Variants of an antibody Fv against gluconokinase

The target is gluconokinase from Oceaniradius stylonematis: MAWRISILQVATTNLVAVVMGPCGVGKSAVAAEAARRMGGGFVEADDHHTAHAKARMAAGDALTDDARMPWLDRVGEAARQAERPTIVACSALKRQYRDRLRHVLGSVLFVHLTAPRQVIAERLAARRGHFAGAELLDSQLATLEPLGPDEAGITLDVRAPLASVCETVLDFMAAQAVANFKQDDGGATSNVIRQHMQGR

Starting Fv, with heavy (HC) and light (LC) chains each numbered sequentially: VH: QVQLQQPGAELVKPGASVKLSCKASGYTFTEHHMHWVKQRPGRGLEWIGRIYPDNGVTAYNEKFKSKATLTVDKPSSTAYMALSSLTSADSAVYYCARALEPSGSGFAYWGQGTTLTVSS VL: QAVVTQESALTTSPGETVTLTCRSSTGAVTTGNDANWVQEKPDHLFTGLIGGTSNRVPGVPARFSGSLIGDKAALTITGGQTEDEAIYFCALRYDNLRVFGGGTKLTVL

A model of the two together, with the target as the first chain:
């Protein structure tokens, strides 16, 4: 714990990560807790819909891809202004949505939260109506485009406790900070940091 | 109402250390980053660093990394900045400041500043 | 290191609109630079006016507004008052670093 925090402070990470995935996987809880542990900023993408867009979605209307792009721009701008490191909670289900966020933010890491469909469906049923959650979940799973091999990110199973998922997010971001630091300083300091990240 | 209270003045000798305080009230201390800023006459303002009081995580201006140490005491809602190996260049007014939003950065609310004089 | 540049002094009159600017040596100022504007009055009385480029701090009079104009951050005082005579600093963020400008002395005649 303490040496990991110390390494993050030394690396002076300026990373932005997006915690993505379908409804019910705990994006907001994971993102908020990870940001808190790092002393950084948290951005909730759902806070950046217009009132008009919220009313449409409450009435059952899905936003088109073209209508989502201004929203993603607002999410990206909020993340640009947030404290670093920045963790964003955003479904970001399609590659084009992720591309839009990268356009605004530059380098972005994606953390794809996943679980077997049944696990997600059970979580949604415990929160609201079982059949309504299942239809939305199925629609989102059908929409989901997994991270491409060229996209910086990881996929995490959220059946682990929240604390463990957050620890993995921190480890992932620390490893990325080491990789960036290696490129900048010729390797010596990066090797020491990398060894700490590998659990030594 | 957000308030950041600092002592008005400190007089110290070269080579010593000092710990400056900033007592916060009117908000939840652990939810907002606290910043420290140095002002010398004719030299403008310099950002020293920030601390997140919830867990003590810091970020520093590299210029001040070996000079300043930021800590908090959560029970008293007080942020501290320790300055070491004092010289006349450290004579300045030091402010604590808080951002407007919990996740935002910046300098919305200011303490009244502590005037530090380093003199033999 | 980045240099943040402001006008050293500006003069205005009560009721007039004045715009203070904040320039970055690294290029155009963007929302990612999280421009902040603060006011200094005698003796060392600092008050935050604007954060996040354009977000007015609660309690700050509506005549103060923040924006980006061209490549610079700007503070506009619409209908200035005699009590607005002060030194105004901007601060720009570069990743985790914050850099203040040299300050603009605003005189209200």
């Amino acid at each position: 714990m303490a040496w990991r925090i110390s390494i993050l402070q030394v690396a002076t990470t300026n990373l932005v990560a997006v915690v993505m995935g379908p409804c019910g996987v705990g994006k907001s809880a994971v993102a908020a807790e990870a940001a808190r542990r790092m002393g950084g900023g948290f951005v909730e993408a759902d806070d950046h819909h217009t009132a008009h867009a919220k009313a449409r979605m409450a009435a059952g209307d899905a936003l088109t891809d073209d209508a989502r792009m201004p929203w993603l721009d607002r999410v990206g701008e909020a993340a640009r202004q947030a404290e670093r490191p920045t963790i964003v909670a955003c479904s970001a289900l399609k590659r084009q949505y992720r591309d839009r966020l990268r356009h605004v933010l530059g380098s972005v890491l994606f953390v794809h939260l996943t679980a077997p469909r049944q696990v997600i469906a059970e979580r949604l049923a415990a929160r609201r109506g079982h059949f309504a959650g299942a239809e939305l979940l199925d629609s989102q799973l059908a929409t989901l485009e997994p991270l491409g091999p060229d996209e910086a990110g990881i996929t995490l199973d959220v059946r682990a406790p929240l604390a463990s998922v957050c620890e993995t997010v921190l480890d992932f971001m620390a490893a990325q900070a080491v990789a960036n630091f290696k490129q900048d300083d010729g390797g010596a300091t990066s090797n020491v940091i990398r060894q700490h990240m590998q659990g030594r | 109402q957000v308030q950041l209270q600092q002592p008005g003045a400190e007089l110290v000798k070269p080579g010593a250390s000092v710990k400056l305080s900033c007592k916060a009230s009117g908000y939840t201390f652990t939810e907002h980053h606290m910043h420290w800023v140095k002002q010398r006459p004719g030299r403008g303002l310099e950002w020293i660093g920030r601390i997140y009081p919830d867990n003590g995580v810091t970020a520093y201006n590299e210029k001040f990394k070996s000079k300043a140490t930021l800590t908090v005491d959560k029970p008293s809602s007080t942020a501290y900045m320790a300055l070491s190996s004092l010289t006349s260049a450290d004579s300045a007014v030091y402010y604590c400041a808080r951002a407007l939003e919990p996740s935002g950065s910046g300098f919305a609310y200011w303490g009244q500043g502590t005037t530090l004089t380093v003199s033999s | 290191q980045a240099v943040v540049t402001q006008e050293s002094a500006l003069t205005t009159s009560p009721g007039e609109t004045v715009t203070l600017t904040c320039r970055s040596s690294t290029g155009a100022v963007t929302t990612g630079n999280d421009a902040n504007w603060v006011q200094e009055k005698p003796d060392h009385l600092f008050t935050g006016l604007i954060g996040g480029t354009s977000n007015r701090v609660p309690g700050v009079p509506a005549r103060f507004s923040g924006s980006l104009i061209g490549d610079k951050a700007a503070l506009t005082i619409t209908g200035g008052q005699t009590e607005d005579e002060a030194i105004y600093f901007c601060a720009l963020r570069y990743d985790n670093l914050r850099v203040f400008g040299g300050g603009t002395k605003l005189t209200v005649l």

All structures and binding effects described here are computed rather than measured.

The first variant, LC p.Thr31Asp/p.Arg93Tyr, is predicted to destabilize the complex greatly relative to the starting baseline. Originally, LC Thr31 in CDR-L1 hydrogen-bonds to target Glu77, and LC Arg93 in CDR-L3 to the backbone of target Arg80 and Ala82. The variant has no reliable pose. Aspartate may repel the glutamate, and tyrosine may fail to replace arginine's hydrogen bonds, but the effects cannot be separated.

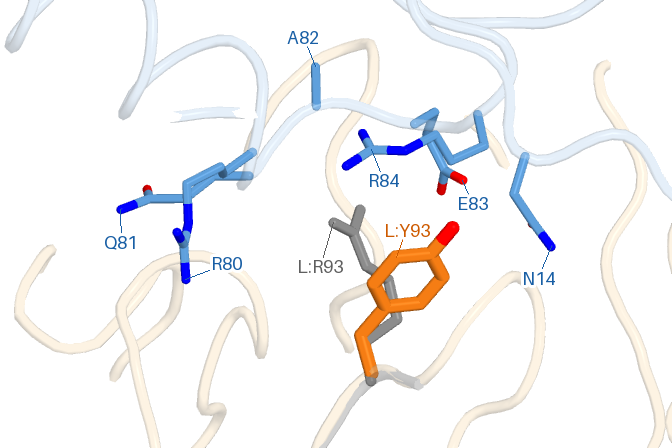
LC p.Arg93Tyr overlaid on the earlier pose near target Arg80 and Ala82, with the old side chain gray, the new one orange and target residues blue. In every panel, a dashed line is a polar contact in that particular model; a bond that most other predictions lack is treated as absent in the text.

HC p.Ser105Pro, in CDR-H3, makes predicted binding stronger. Serine rests against target Glu83, while proline also reaches target Ala82. Its ring plausibly adds nonpolar contact and stiffens the loop. This variant becomes the baseline.

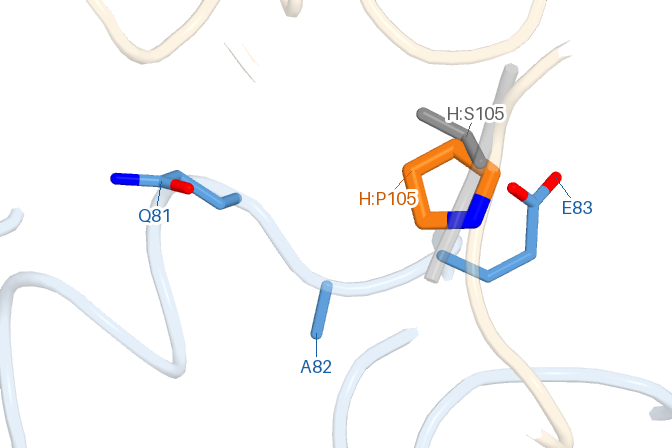
HC p.Ser105Pro beside target Gln81, Ala82 and Glu83.

With HC p.Arg50Val, predicted binding is much weaker. This CDR-H2 arginine forms a salt bridge with target Glu83 and hydrogen-bonds to the backbone of target Gly39 and Arg84. Short, nonpolar valine can do neither, which may explain why no dependable pose emerges.

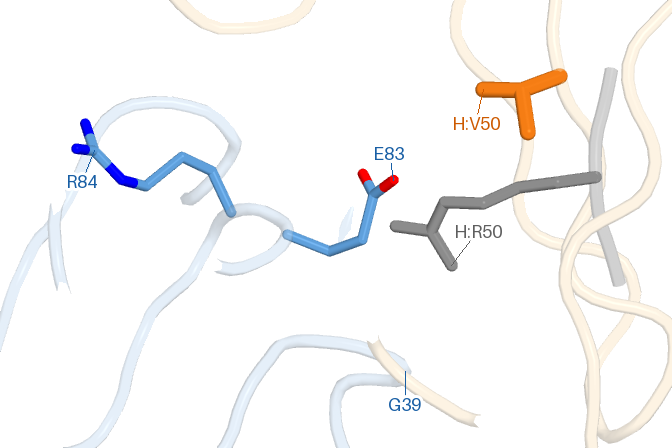
HC p.Arg50Val with target Gly39, Glu83 and Arg84.

Combining HC p.Gly104Tyr/LC p.Asn96Met is predicted to be very harmful. In the baseline, HC Gly104 in CDR-H3 grazes target Glu83, and LC Asn96 in CDR-L3 lies against target Thr13. The variant cannot be placed with confidence, leaving it unclear whether the aromatic ring, the lost amide or both are responsible.

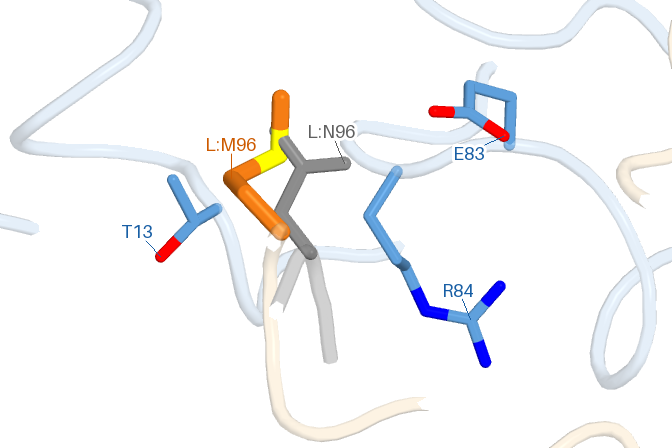
LC p.Asn96Met near target Thr13, Glu83 and Arg84.

LC p.Thr31Ile is predicted to destabilize the complex severely. Threonine hydrogen-bonds to target Glu77 and sits against both it and target Gln81. Isoleucine contacts target Arg80 and Gln81 but loses Glu77, suggesting that nonpolar packing cannot replace the hydroxyl.

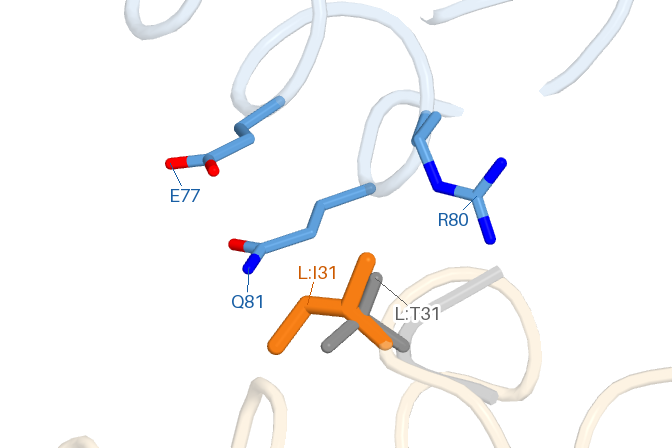
LC p.Thr31Ile with target Glu77, Arg80 and Gln81.

For HC p.Pro105Asn, predicted binding is far weaker. Proline fits against target Ala82 and Glu83, whereas asparagine yields no trustworthy pose. A flexible, polar residue presumably gives up the ring's packing and backbone restraint.

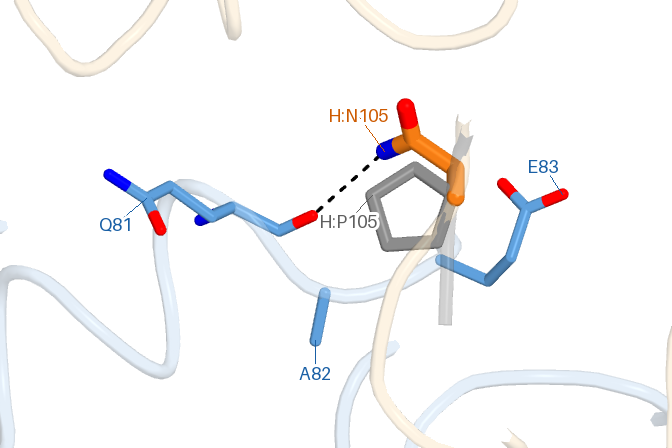
HC p.Pro105Asn beside target Ala82 and Glu83.

The CDR-H2 mutation HC p.Tyr52Arg is predicted to be highly harmful. Tyrosine lies against target Arg36 and Gly39, and with arginine the pose becomes uncertain. Replacing a flat ring with a positive charge beside a target arginine is a likely cause.

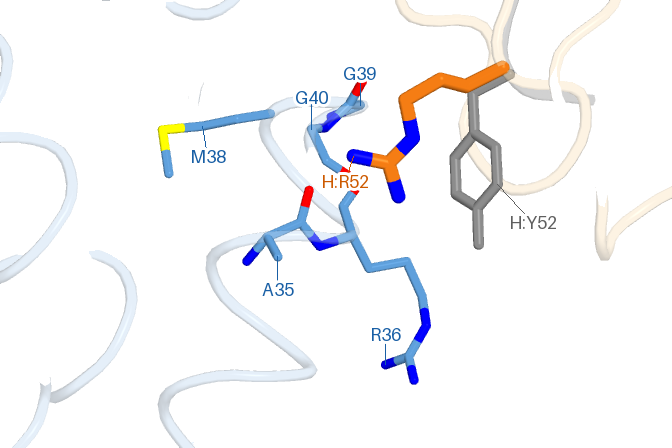
HC p.Tyr52Arg overlaid on the earlier pose near target Arg36 and Gly39.

Together, LC p.Thr30Asp/p.Asp34Thr are predicted to stabilize the complex. Both lie in CDR-L1. LC Thr30 only brushes target Arg80, whereas aspartate forms a salt bridge with it. LC Asp34 has no persistent target contact, whereas threonine settles against target Gln81. Either gain could matter, and the pair is carried into the baseline.

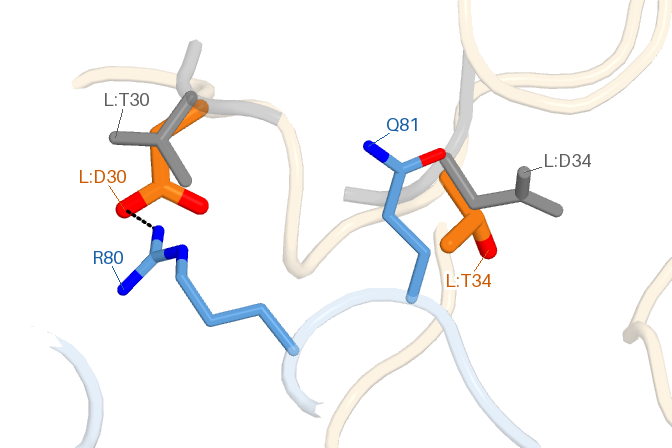
LC p.Thr30Asp/p.Asp34Thr with target Arg80 and Gln81.

LC p.Thr31Ala leaves predicted binding much weaker. In this baseline, threonine hydrogen-bonds to target Glu77 and Arg80, while alanine keeps only the contact with target Gln81. Larger and smaller nonpolar residues thus fare alike, pointing to the hydroxyl as the important feature.

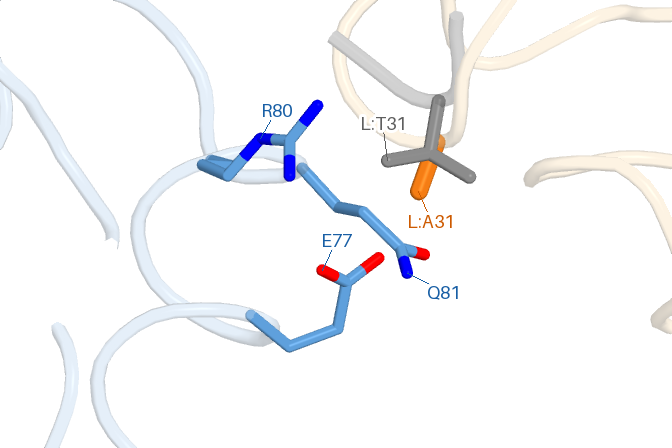
LC p.Thr31Ala with target Glu77, Arg80 and Gln81.

Predicted binding is weaker with LC p.Asp30Thr/p.Arg93Thr. At LC position 30, the salt bridge to target Arg80 gives way to a hydrogen bond. LC Thr93 makes no lasting target contact, forfeiting arginine's bonds to the backbone of target Arg80 and Ala82. Either loss could contribute.

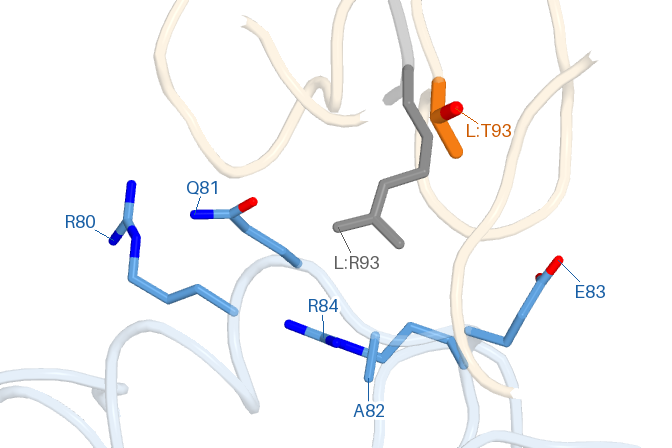
LC p.Arg93Thr near target Arg80, Ala82 and Arg84.

On its own, LC p.Arg93Tyr is predicted to destabilize the complex greatly. Arginine's backbone hydrogen bonds give way to glancing contacts with target Ala82, Glu83 and Arg84, and LC Asn96 loses its hydrogen bond to the backbone of target Thr13. The bulky ring may disturb CDR-L3, and removing a positive charge near target Arg84 does not appear to compensate.

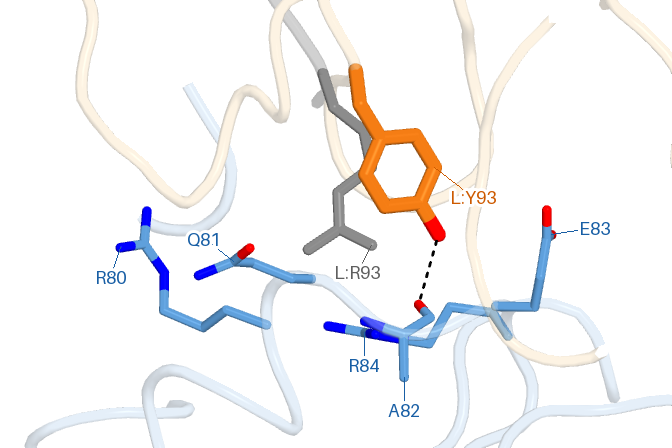
LC p.Arg93Tyr near target Ala82, Glu83 and Arg84.

The pairing HC p.Pro105His/LC p.Asp30Leu is predicted to be very harmful. In this baseline, the proline lightly touches target Gln81 and Glu83, and the aspartate forms its salt bridge with target Arg80. No reliable pose remains. Histidine lacks proline's restraint and leucine lacks a charge, but their shares are unresolved.

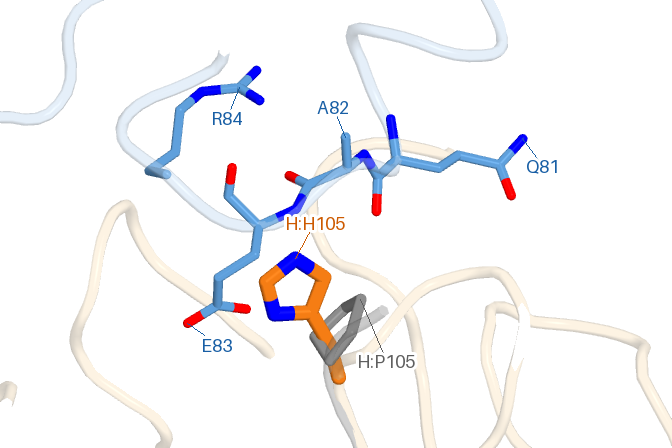
HC p.Pro105His overlaid on the earlier pose near target Gln81, Ala82 and Glu83.

HC p.Arg50Met/p.Tyr52Leu gives weaker predicted binding. Methionine stays against target Glu83 without arginine's salt bridge or backbone hydrogen bonds, and leucine only skims target Arg36 and Gly39. HC Val57 shifts from target Met38 to Ile5, and LC Asn96 loses its bond to target Thr13. The penalty is smaller than with HC Val50, perhaps because methionine's length preserves some packing, although the second mutation clouds the comparison.

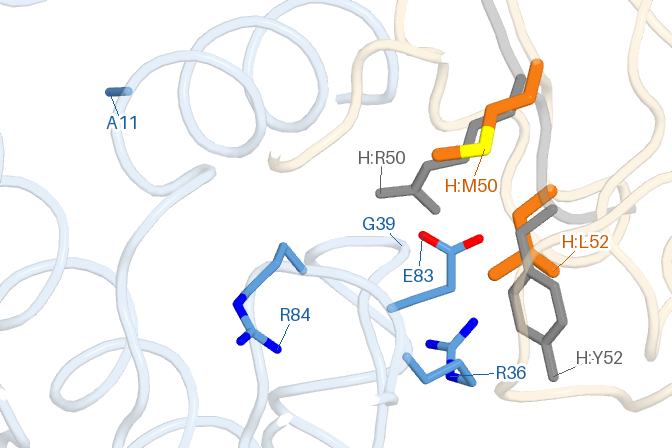
HC p.Arg50Met/p.Tyr52Leu with target Arg36, Gly39, Glu83 and Arg84.

In CDR-L2, LC p.Gly52Ala is predicted to be harmless, with no clear benefit. The added methyl turns a marginal contact with target Gln81 into packing, apparently too little to matter. The baseline keeps glycine.

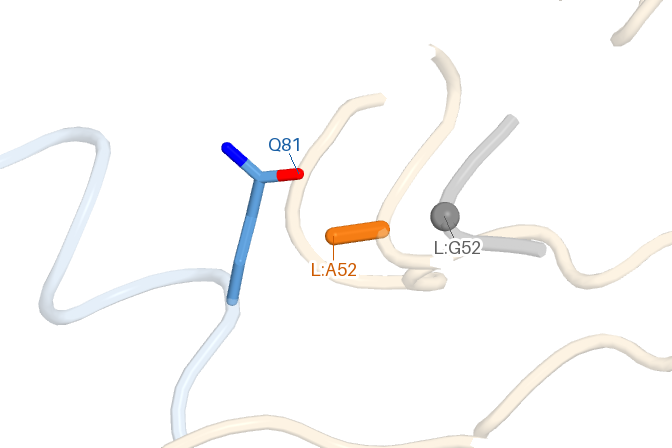
LC p.Gly52Ala beside target Gln81.

HC p.Gly104Lys makes predicted binding stronger. Glycine grazes target Glu83, and lysine only grazes target Gln81 and Glu83. HC Pro105 now packs against target Glu83, while LC Thr31 loses its hydrogen bond to target Arg80. These contacts do not readily explain the gain, though longer-range attraction to the glutamate or a change in loop shape is possible. Lysine joins the baseline.

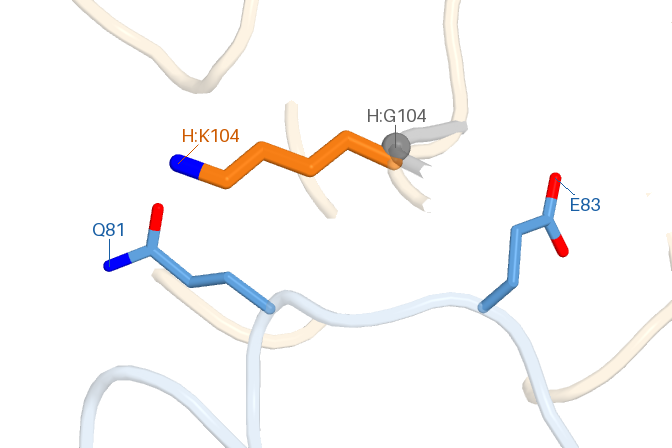
HC p.Gly104Lys near target Gln81 and Glu83.

LC p.Arg93Asp is predicted to destabilize the complex. Aspartate might seem suited to the nearby target Arg84, but it holds no steady contact and cannot donate arginine's hydrogen bonds to target Arg80 and Ala82. LC Thr31 also loses its packing on target Gln81, although HC Ser103 gains contact with target Gly41 and a hydrogen bond to the backbone of target Phe42. Backbone recognition seems to outweigh local charge matching.

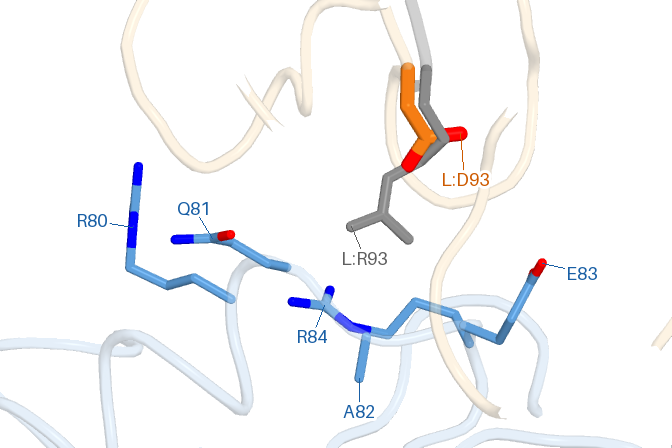
LC p.Arg93Asp near target Arg80, Ala82 and Arg84.

With LC p.Asn96Thr, predicted binding is essentially unchanged. Asparagine hydrogen-bonds to the backbone of target Thr13 and rests on target Arg84, while threonine simply packs against both. That bond appears dispensable when packing takes its place. The baseline retains asparagine.

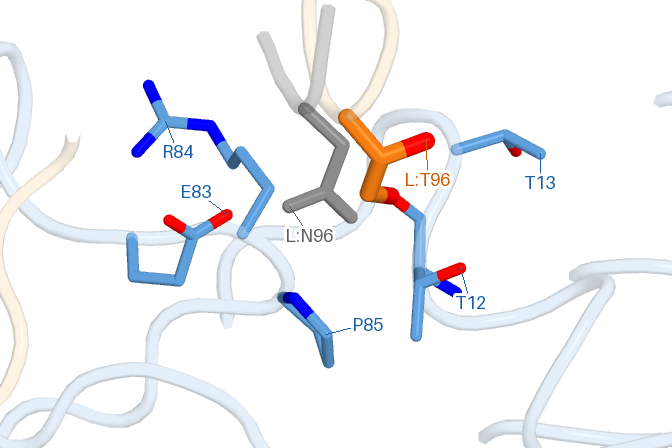
LC p.Asn96Thr with target Thr13 and Arg84.

The best design carries HC p.Gly104Lys/p.Ser105Pro and LC p.Thr30Asp/p.Asp34Thr. Its modelled interface is confident, and its predicted binding is much stronger than that of the starting Fv.

Final sequence: VH: QVQLQQPGAELVKPGASVKLSCKASGYTFTEHHMHWVKQRPGRGLEWIGRIYPDNGVTAYNEKFKSKATLTVDKPSSTAYMALSSLTSADSAVYYCARALEPSKPGFAYWGQGTTLTVSS VL: QAVVTQESALTTSPGETVTLTCRSSTGAVDTGNTANWVQEKPDHLFTGLIGGTSNRVPGVPARFSGSLIGDKAALTITGGQTEDEAIYFCALRYDNLRVFGGGTKLTVL

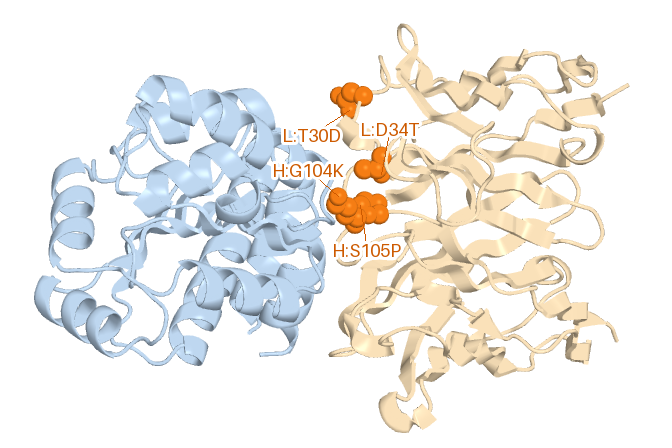
The final complex, with the target pale blue, the binder pale orange and side chains that differ from the start shown as orange spheres.

Against this target, the predictions favor long, positively charged hydrogen-bond donors at HC position 50 and LC position 93. HC Arg50 pairs with target Glu83 and reaches the backbone of target Gly39 and Arg84, while LC Arg93 engages the backbone of target Arg80 and Ala82. Along the target helix, they favor a small hydroxyl-bearing residue at LC position 31 for Glu77 and, as a pair, LC Asp30 for Arg80 and LC Thr34 for Gln81. In CDR-H3, they favor HC Lys104 and the compact ring of HC Pro105 near target Glu83, and in CDR-H2, the aromatic HC Tyr52 against target Arg36 and Gly39. The salt bridges from HC Asp54 to target Arg36 and LC Arg98 to target Glu83 are also present in the final model, though untested by mutation.

Alanine at LC position 52 and threonine at LC position 96 are predicted to be tolerated. The predictions disfavor nonpolar replacements for HC Arg50 or LC Thr31, a positive charge at HC position 52, asparagine at HC position 105, and an aromatic or acidic residue in place of LC Arg93.